DUF1851 domain-containing protein: how single and paired mutations in a 64-residue minibinder change predicted binding

The target is a DUF1851 domain-containing protein from Pseudomonadota; the sequence may be one domain of it.

Target sequence: MPATWKQLSFIPSSAALQCLREGWSWLIPESLSAFMCASSGDVFLEAEDQSIHWLDTGQGRLTRVAESREEFLSALREDNGAEWLLAPVIDQLLDSGKSLAPDQCFAYKVMPILGGTYTVDNMVPMSASKWYGFSGYVHSQIKDLPDGAHISFTIGEV

Starting minibinder, the first reference: MKDSLFEFKITSKGKALTLSLSKRTLLQLMQKALFSLHEKGSNRSVVRFNKDGDEYELELEFRA

Every structure and every outcome below is computed: a structure prediction model scored its own interfaces, that score stands in for the effect of each mutation, and nothing was measured at the bench.

1. The first variant carries K23E and H38Q, near the two ends of the binder's helix 1. In the reference, Lys23 forms a salt bridge with the target's Asp147, a side-chain hydrogen bond to the backbone of Leu145, a backbone pairing with Ala149 and a contact with Ile142. His38 hydrogen-bonds to the backbone of Pro125 and rests on Met126. Together the mutations are predicted to be tolerated, with affinity about level, and the reference stays. Glu23 loses the salt bridge and the Leu145 bond but keeps Ile142 and the backbone pairing, while Gln38 stays on Met126 and bonds to the backbone of Ser127. Putting a negative charge near Asp147 should cost something, and the contacts don't fully explain why no loss shows.

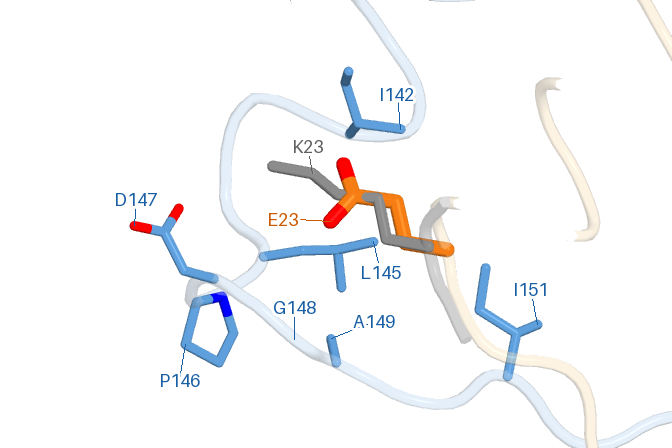
Close-up of K23E, with the old side chain in gray, the new one in orange and target residues in blue, including Ile142, Leu145, Asp147 and Ala149. Each close-up shows one of several predicted models, with close polar atoms joined by dashes; only those that persist from model to model count as bonds in the text.

2. Next come S20D, in strand 2, and F35W, on helix 1. Ser20 has only slight contact with the target's His150, Ile151 and Ser152. Phe35 is busier, lying against Tyr108, Lys109, Val124 and Met126. Predicted affinity hardly moves, so the reference is unchanged. Asp20 gains hydrogen bonds to His150 and Ser152, whereas Trp35 keeps only Val124 of the four old contacts. One plausible reading is that the polar gain offsets the lost packing, but the pair can't be separated here.

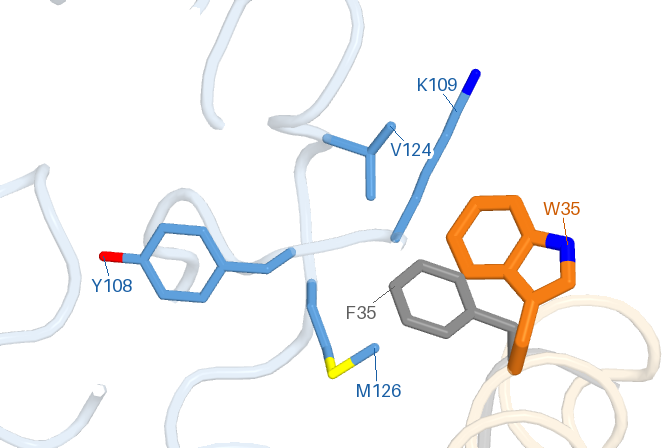
Close-up of F35W with the target's Tyr108, Lys109, Val124 and Met126.

3. This variant combines L17M, in a loop, with F62V, in strand 4. Leu17 pairs backbone to backbone with the target's Ile155, and Phe62 covers Cys19, Ser129 and Lys130. The combination is predicted to be badly damaging, with affinity far lower, and it is dropped. Met17 keeps its backbone pairing, but Val62 no longer has a lasting contact with the target. The likely reason is size, since valine is much smaller than phenylalanine and leaves that patch uncovered, though L17M can't be cleared of blame.

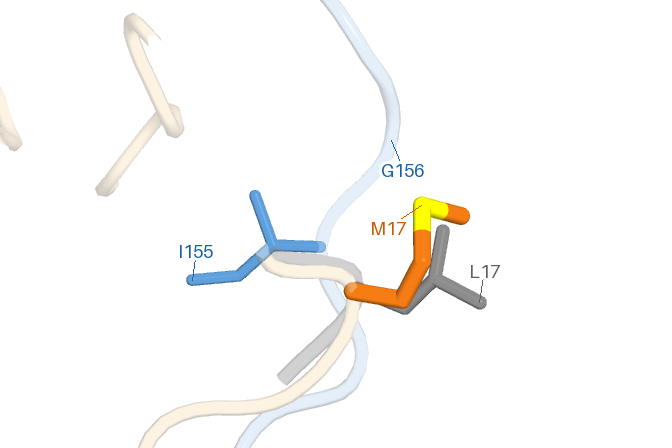
Close-up of L17M with the target's Ile155 and Gly156.

4. Here the mutations are S22N, at the end of strand 2, and L60Q, in strand 4. Ser22 sits against the target's His150; Leu60 packs against the ring of Phe134. Predicted affinity falls a long way, and the reference remains in place. Asn22 still meets His150, while Gln60 has only a marginal touch on Phe134. Nearby, binder Phe62 loses Cys19 and Tyr56 loses Ile155. Swapping an oily side chain for a polar one beside an aromatic ring probably hurts, but the variant doesn't show how much each mutation contributes.

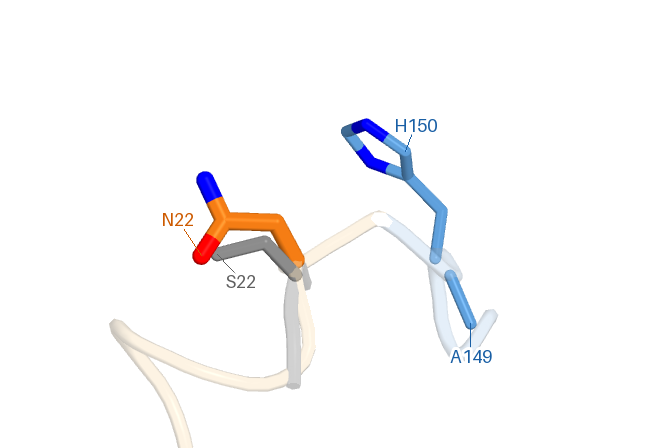
Close-up of S22N with the target's Ala149 and His150.

5. F6M, in strand 1, is paired with L60I, in strand 4. Phe6 spans the target's Lys130, Gly133, Phe134 and Tyr137, and Leu60 again starts out on Phe134. The double mutation is predicted to be damaging, so neither change is kept. Met6 holds on to Phe134 and Tyr137 only, and Ile60 loses its steady contact altogether. Both sites stay hydrophobic, so the loss may come from shape and coverage rather than polarity: methionine lacks the flat ring of phenylalanine.

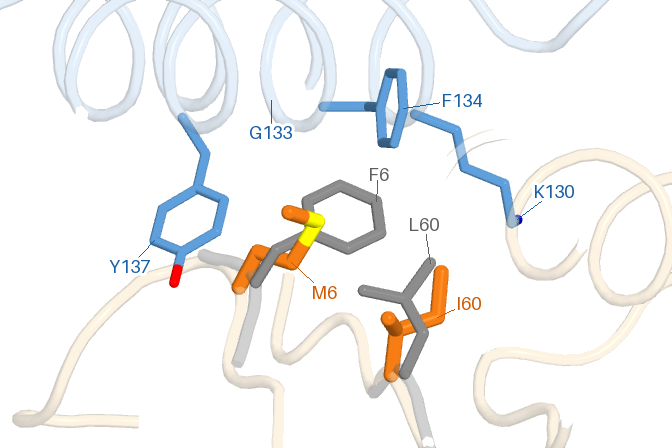
Close-up of F6M and L60I with the target's Lys130, Gly133, Phe134 and Tyr137.

6. The sixth variant has L21V, in strand 2, and F35N, on helix 1. Leu21 pairs backbone to backbone with the target's Ile151 and packs on Phe153. Phe35 covers Tyr108, Lys109, Val124 and Met126. Predicted affinity is higher, and this design becomes the new reference, carrying Val21 and Asn35. Val21 keeps the backbone pairing but gives up Phe153; Asn35 trades its broad packing for a hydrogen bond to the backbone of Lys109. Binder Phe8 also gains a backbone hydrogen bond to Tyr137. A small polar side chain may suit this backbone-lined spot better than a large ring, although the gain belongs to the pair.

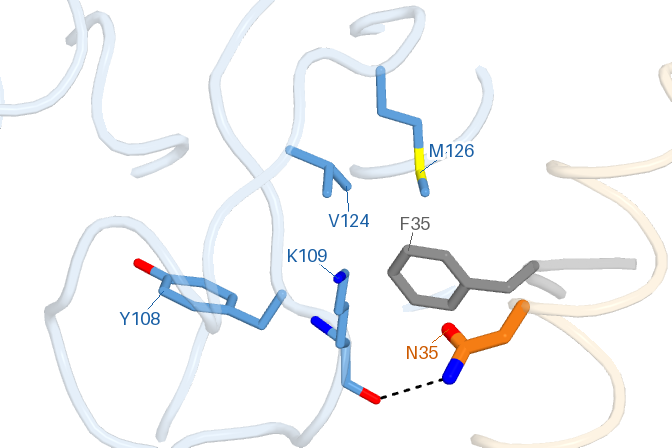
Close-up of F35N with the target's Tyr108, Lys109, Val124 and Met126.

7. K23R and Q31E both fall on helix 1. Lys23 has its Asp147 salt bridge and Leu145 hydrogen bond, plus contacts with Ile142 and Leu145. Gln31 hydrogen-bonds to the backbones of the target's Tyr108, Lys109 and Met111. The result is lower predicted affinity, and the reference holds. Arg23 reproduces all of lysine's interactions and adds packing on Asp147, so its contacts reveal no fault. Glu31 keeps just one of its three hydrogen bonds, the one to Met111, which makes the new negative charge at position 31 the likelier problem, though not a proven one.

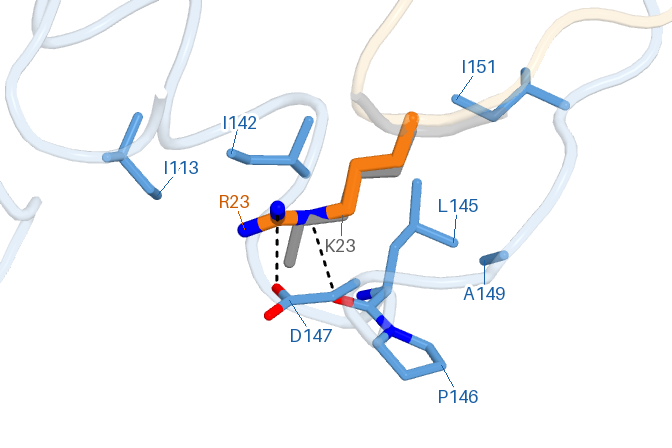
Close-up of K23R with target residues including Ile142, Leu145, Asp147 and Ala149.

8. Two neighbors on helix 1 change together: L26I and L27E. Leu26 packs on the target's Phe153, and Leu27 sits among Met111, Leu114 and Ile142. This is predicted to be severely damaging, and the reference is kept. The model can no longer place the binder on the target with any confidence, so there are no new contacts worth reading. A charged glutamate facing three hydrophobic residues is the probable cause, since isoleucine at 26 is a far milder change.

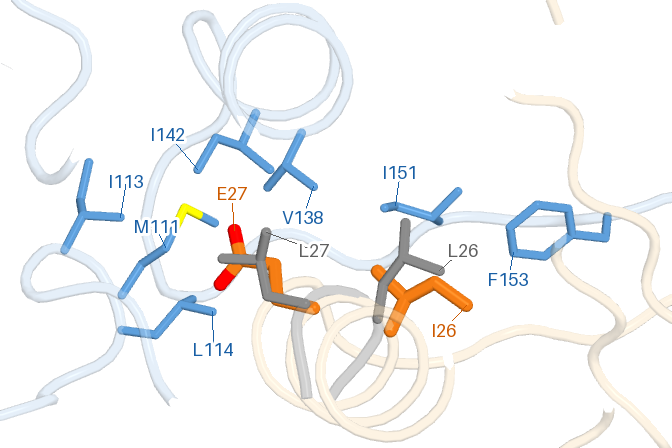
Close-up of L27E and L26I with target residues including Met111, Leu114, Ile142 and Phe153.

9. T18L, in strand 2, joins L27A, on helix 1. Thr18 only grazes the target's Phe153 and Ile155, while Leu27 fills the space by Met111, Leu114 and Ile142. Predicted affinity is lower, and the reference carries on unchanged. Leu18 still makes only glancing contact, and Ala27 reaches Leu114 alone. Alanine is hydrophobic but short, so a poorly filled pocket is a reasonable explanation, with some doubt left over for T18L.

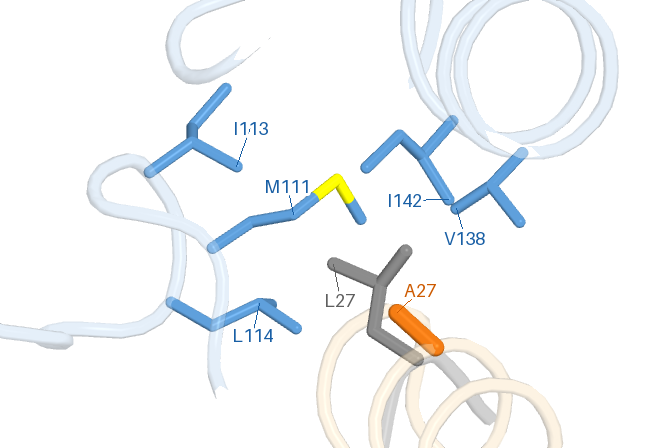
Close-up of L27A with the target's Met111, Ile113, Leu114, Val138 and Ile142.

10. The next variant holds V21I and L27V. In the reference, Val21 has a backbone pairing with the target's Ile151 but no side-chain packing, and Leu27 touches Met111, Leu114 and Ile142. The pair is predicted to be advantageous, and the reference now carries Ile21 and Val27. Ile21 keeps the pairing and packs on Phe153. Val27 leaves Met111 but meets Ile113, Leu114, Val138 and Ile142. Both side chains are branched and hydrophobic, and they seem to fit their surroundings well, though the variant doesn't say which one matters more.

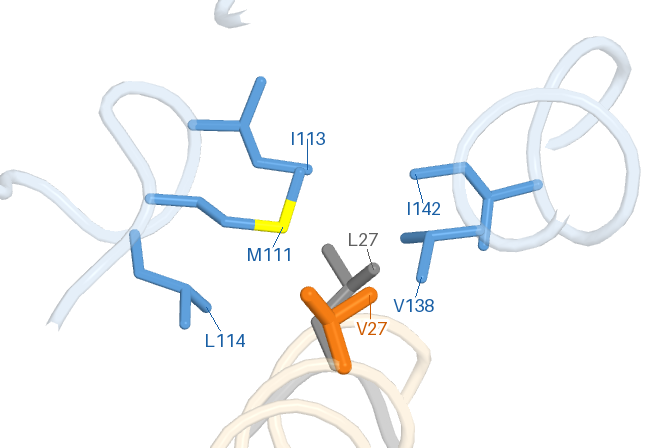
Close-up of L27V with the target's Met111, Ile113, Leu114, Val138 and Ile142.

11. F6V and E7K are adjacent in strand 1. Phe6 lies over the target's Lys130, Gly133, Phe134 and Tyr137; Glu7 makes slight contact with Tyr137. Affinity is predicted to drop, so both mutations are discarded. Val6 reaches only Gly133, and Lys7 has no lasting contact. Binder Phe8 shifts as well, losing Gln141 and Phe153. The simplest inference is that valine is too small to replace the phenylalanine ring at position 6.

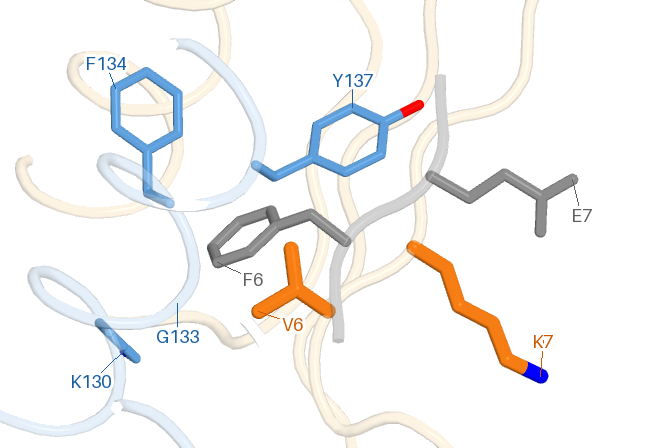
Close-up of F6V and E7K with the target's Lys130, Gly133, Phe134 and Tyr137.

12. I21S, in strand 2, is tried with K23R, at the start of helix 1. Ile21 packs on the target's Phe153 and pairs with the backbone of Ile151. Lys23 keeps its salt bridge to Asp147 and its hydrogen bond to the Leu145 backbone. The outcome is a predicted loss of affinity, and the reference stands. Ser21 retains the backbone pairing but not the Phe153 contact, while Arg23 again preserves the salt bridge and hydrogen bonds. Losing hydrophobic surface at 21 is the more visible defect, but arginine may contribute.

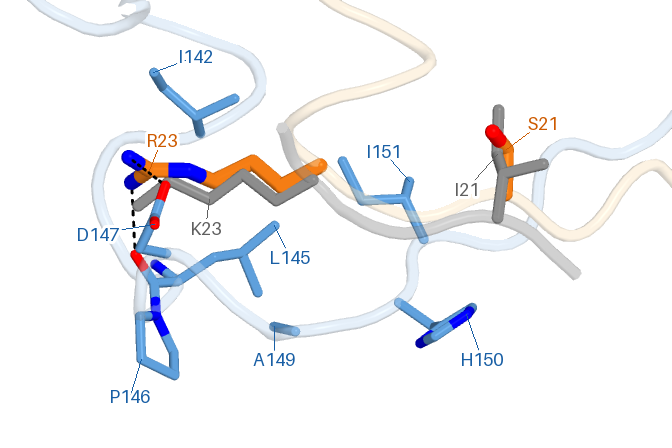
Close-up of K23R and I21S with target residues including Ile142, Leu145, Asp147 and Ile151.

13. Q31N and L34F sit one turn apart on helix 1. Gln31 hydrogen-bonds to the backbones of the target's Tyr108, Lys109 and Met111, and Leu34 packs on Met126, Lys130, Trp131 and Phe134. Predicted affinity rises, and the reference now includes Asn31 and Phe34. Asn31 keeps the hydrogen bonds to Lys109 and Met111 and adds contact with Leu114. Phe34 touches the same four residues as leucine did. A larger aromatic side chain may cover that mixed aromatic patch more fully, but credit has to be shared between the two.

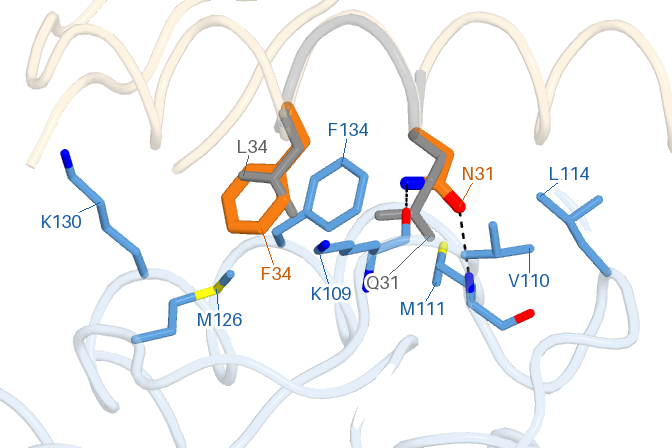
Close-up of Q31N and L34F with target residues including Lys109, Met111, Leu114, Met126 and Phe134.

14. Strand 2 takes both mutations this time, T18H and S20D. Thr18 brushes the target's Phe153 and Ile155, and Ser20 brushes His150, Ile151 and Ser152. The model sees no real difference, and the reference is retained. His18 still has only light contact, now including Thr154. Asp20 forms hydrogen bonds to His150 and Ser152, as it did in the second variant. Perhaps those bonds add little net benefit at an edge where polar groups are also exposed to water.

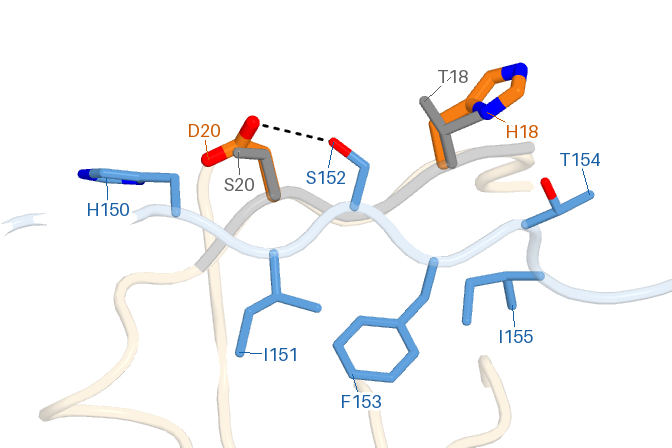
Close-up of S20D and T18H with target residues including His150, Ser152, Phe153 and Ile155.

15. S20D returns, now with M1N at the start of the chain. Met1 has no steady contact with the target, and Ser20 has the same faint ones as before. Both are predicted to be tolerated, leaving the reference where it was. Asn1 also stays clear of the target, while Asp20 again bonds to His150 and Ser152. Position 1 probably matters little because it lies outside the interface.

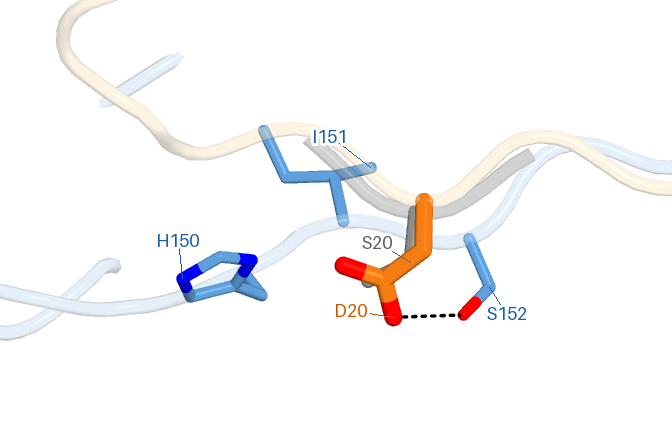
Close-up of S20D with the target's His150, Ile151 and Ser152.

16. E7L, in strand 1, is combined with F34Y, on helix 1. Glu7 makes slight contact with the target's Tyr137, and Phe34 packs on Met126, Lys130, Trp131 and Phe134. Predicted affinity is essentially unchanged, so the reference is not replaced. Leu7 touches Tyr137 no more than glutamate did. Tyr34 keeps all four packing contacts and adds a hydrogen bond to the backbone of Trp131. Keeping the aromatic ring likely explains why the change is harmless.

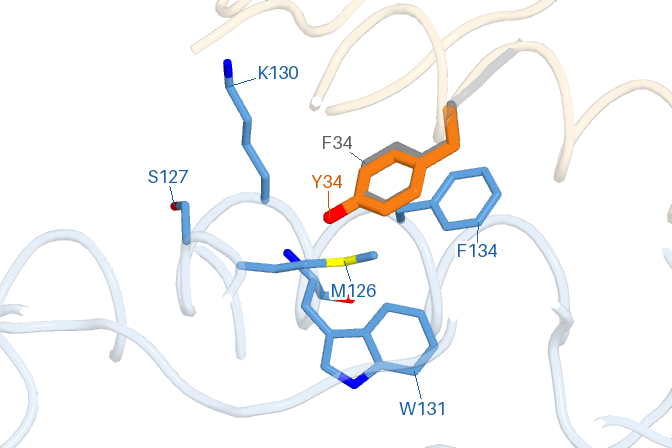
Close-up of F34Y with the target's Met126, Ser127, Lys130, Trp131 and Phe134.

17. A16D, in a loop, accompanies F34V, on helix 1. Ala16 lies lightly against the target's Ile155, while Phe34 covers Met126, Lys130, Trp131 and Phe134. This variant has lower predicted affinity and is set aside. Asp16 gains a backbone pairing with Ile155, yet Val34 keeps only Phe134. The small valine probably leaves much of the patch bare, although A16D changes at the same time.

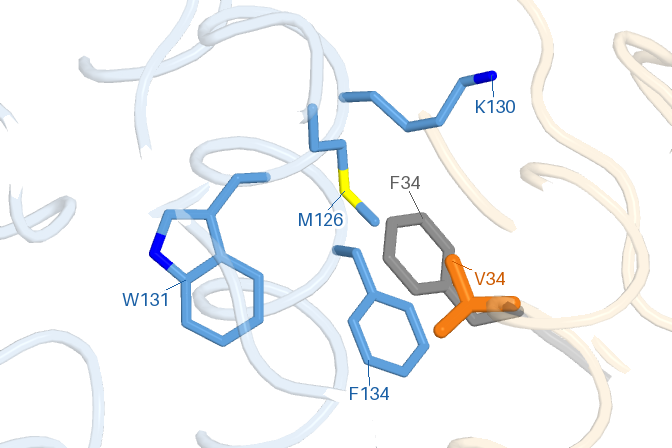
Close-up of F34V with the target's Met126, Lys130, Trp131 and Phe134.

18. The last variant has F8E, in strand 1, and R24L, on helix 1. Phe8 packs on the target's Tyr137, Gln141 and Phe153 and makes a backbone hydrogen bond to Tyr137. Arg24 packs on Leu114 and hydrogen-bonds to its backbone. Together they are predicted to be damaging, and the reference survives. Glu8 touches only Tyr137, and Leu24 has little more than a trace of contact with Leu114. A charge in place of an aromatic ring and a lost hydrogen bond are both plausible causes.

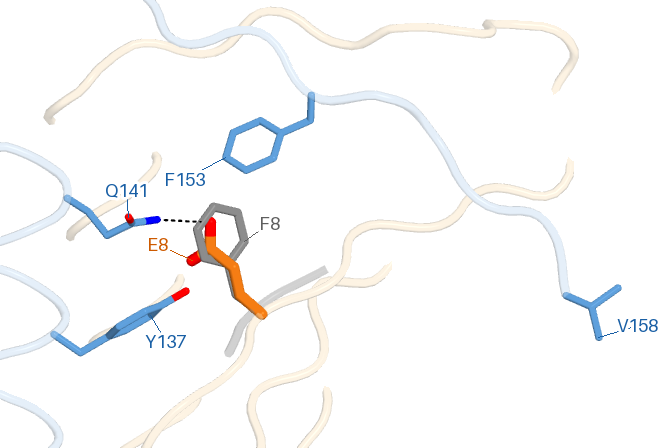
Close-up of F8E with the target's Tyr137, Gln141, Phe153 and Val158.

The best design is therefore the reference set by variant 13. It differs from the start by L21I, L27V, Q31N, L34F and F35N, and its predicted affinity is far higher than the starting design's.

Final design: MKDSLFEFKITSKGKALTLSISKRTLVQLMNKAFNSLHEKGSNRSVVRFNKDGDEYELELEFRA

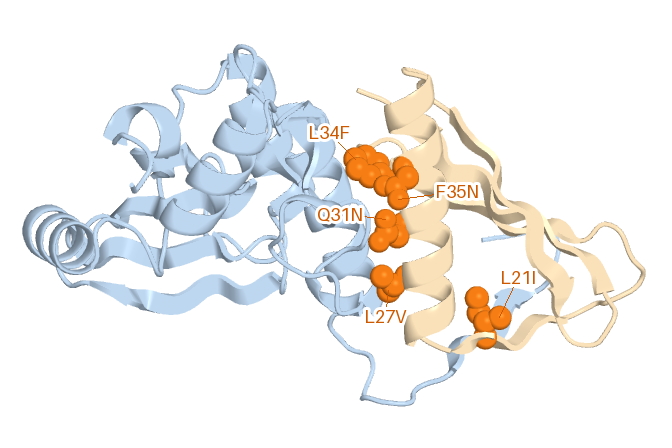
The whole final complex, target in pale blue and binder in pale orange, with the side chains that differ from the start shown as orange spheres.

What does this target want from a binder? The predictions favor hydrophobic side chains of the right size over the patch around the target's Phe134. Phenylalanine looks best at binder position 6, where methionine and valine both come with losses. Position 34 favors an aromatic: phenylalanine arrives with a gain, tyrosine is tolerated and valine accompanies a loss. Leucine at 60 and phenylalanine at 62 also look worth keeping, and so does phenylalanine at 8, near Tyr137 and Phe153.

Position 27, facing Leu114, Val138 and Ile142, favors a mid-sized hydrophobic residue such as valine. Alanine seems too small, and glutamate coincides with the collapse of the predicted complex. At 21, isoleucine is favored over serine, next to Phe153. Where helix 1 meets the target's exposed backbone at Lys109 and Met111, asparagine suits positions 31 and 35, while glutamate at 31 is best avoided.

Position 23 is less clear. Lysine makes a sensible salt bridge with Asp147, yet glutamate was tolerated and arginine appeared in two losing pairs, so charge alone doesn't settle it. Positions 1 and 20 look permissive. Most mutations were tested in pairs, so these preferences are leads to test one at a time, not settled rules.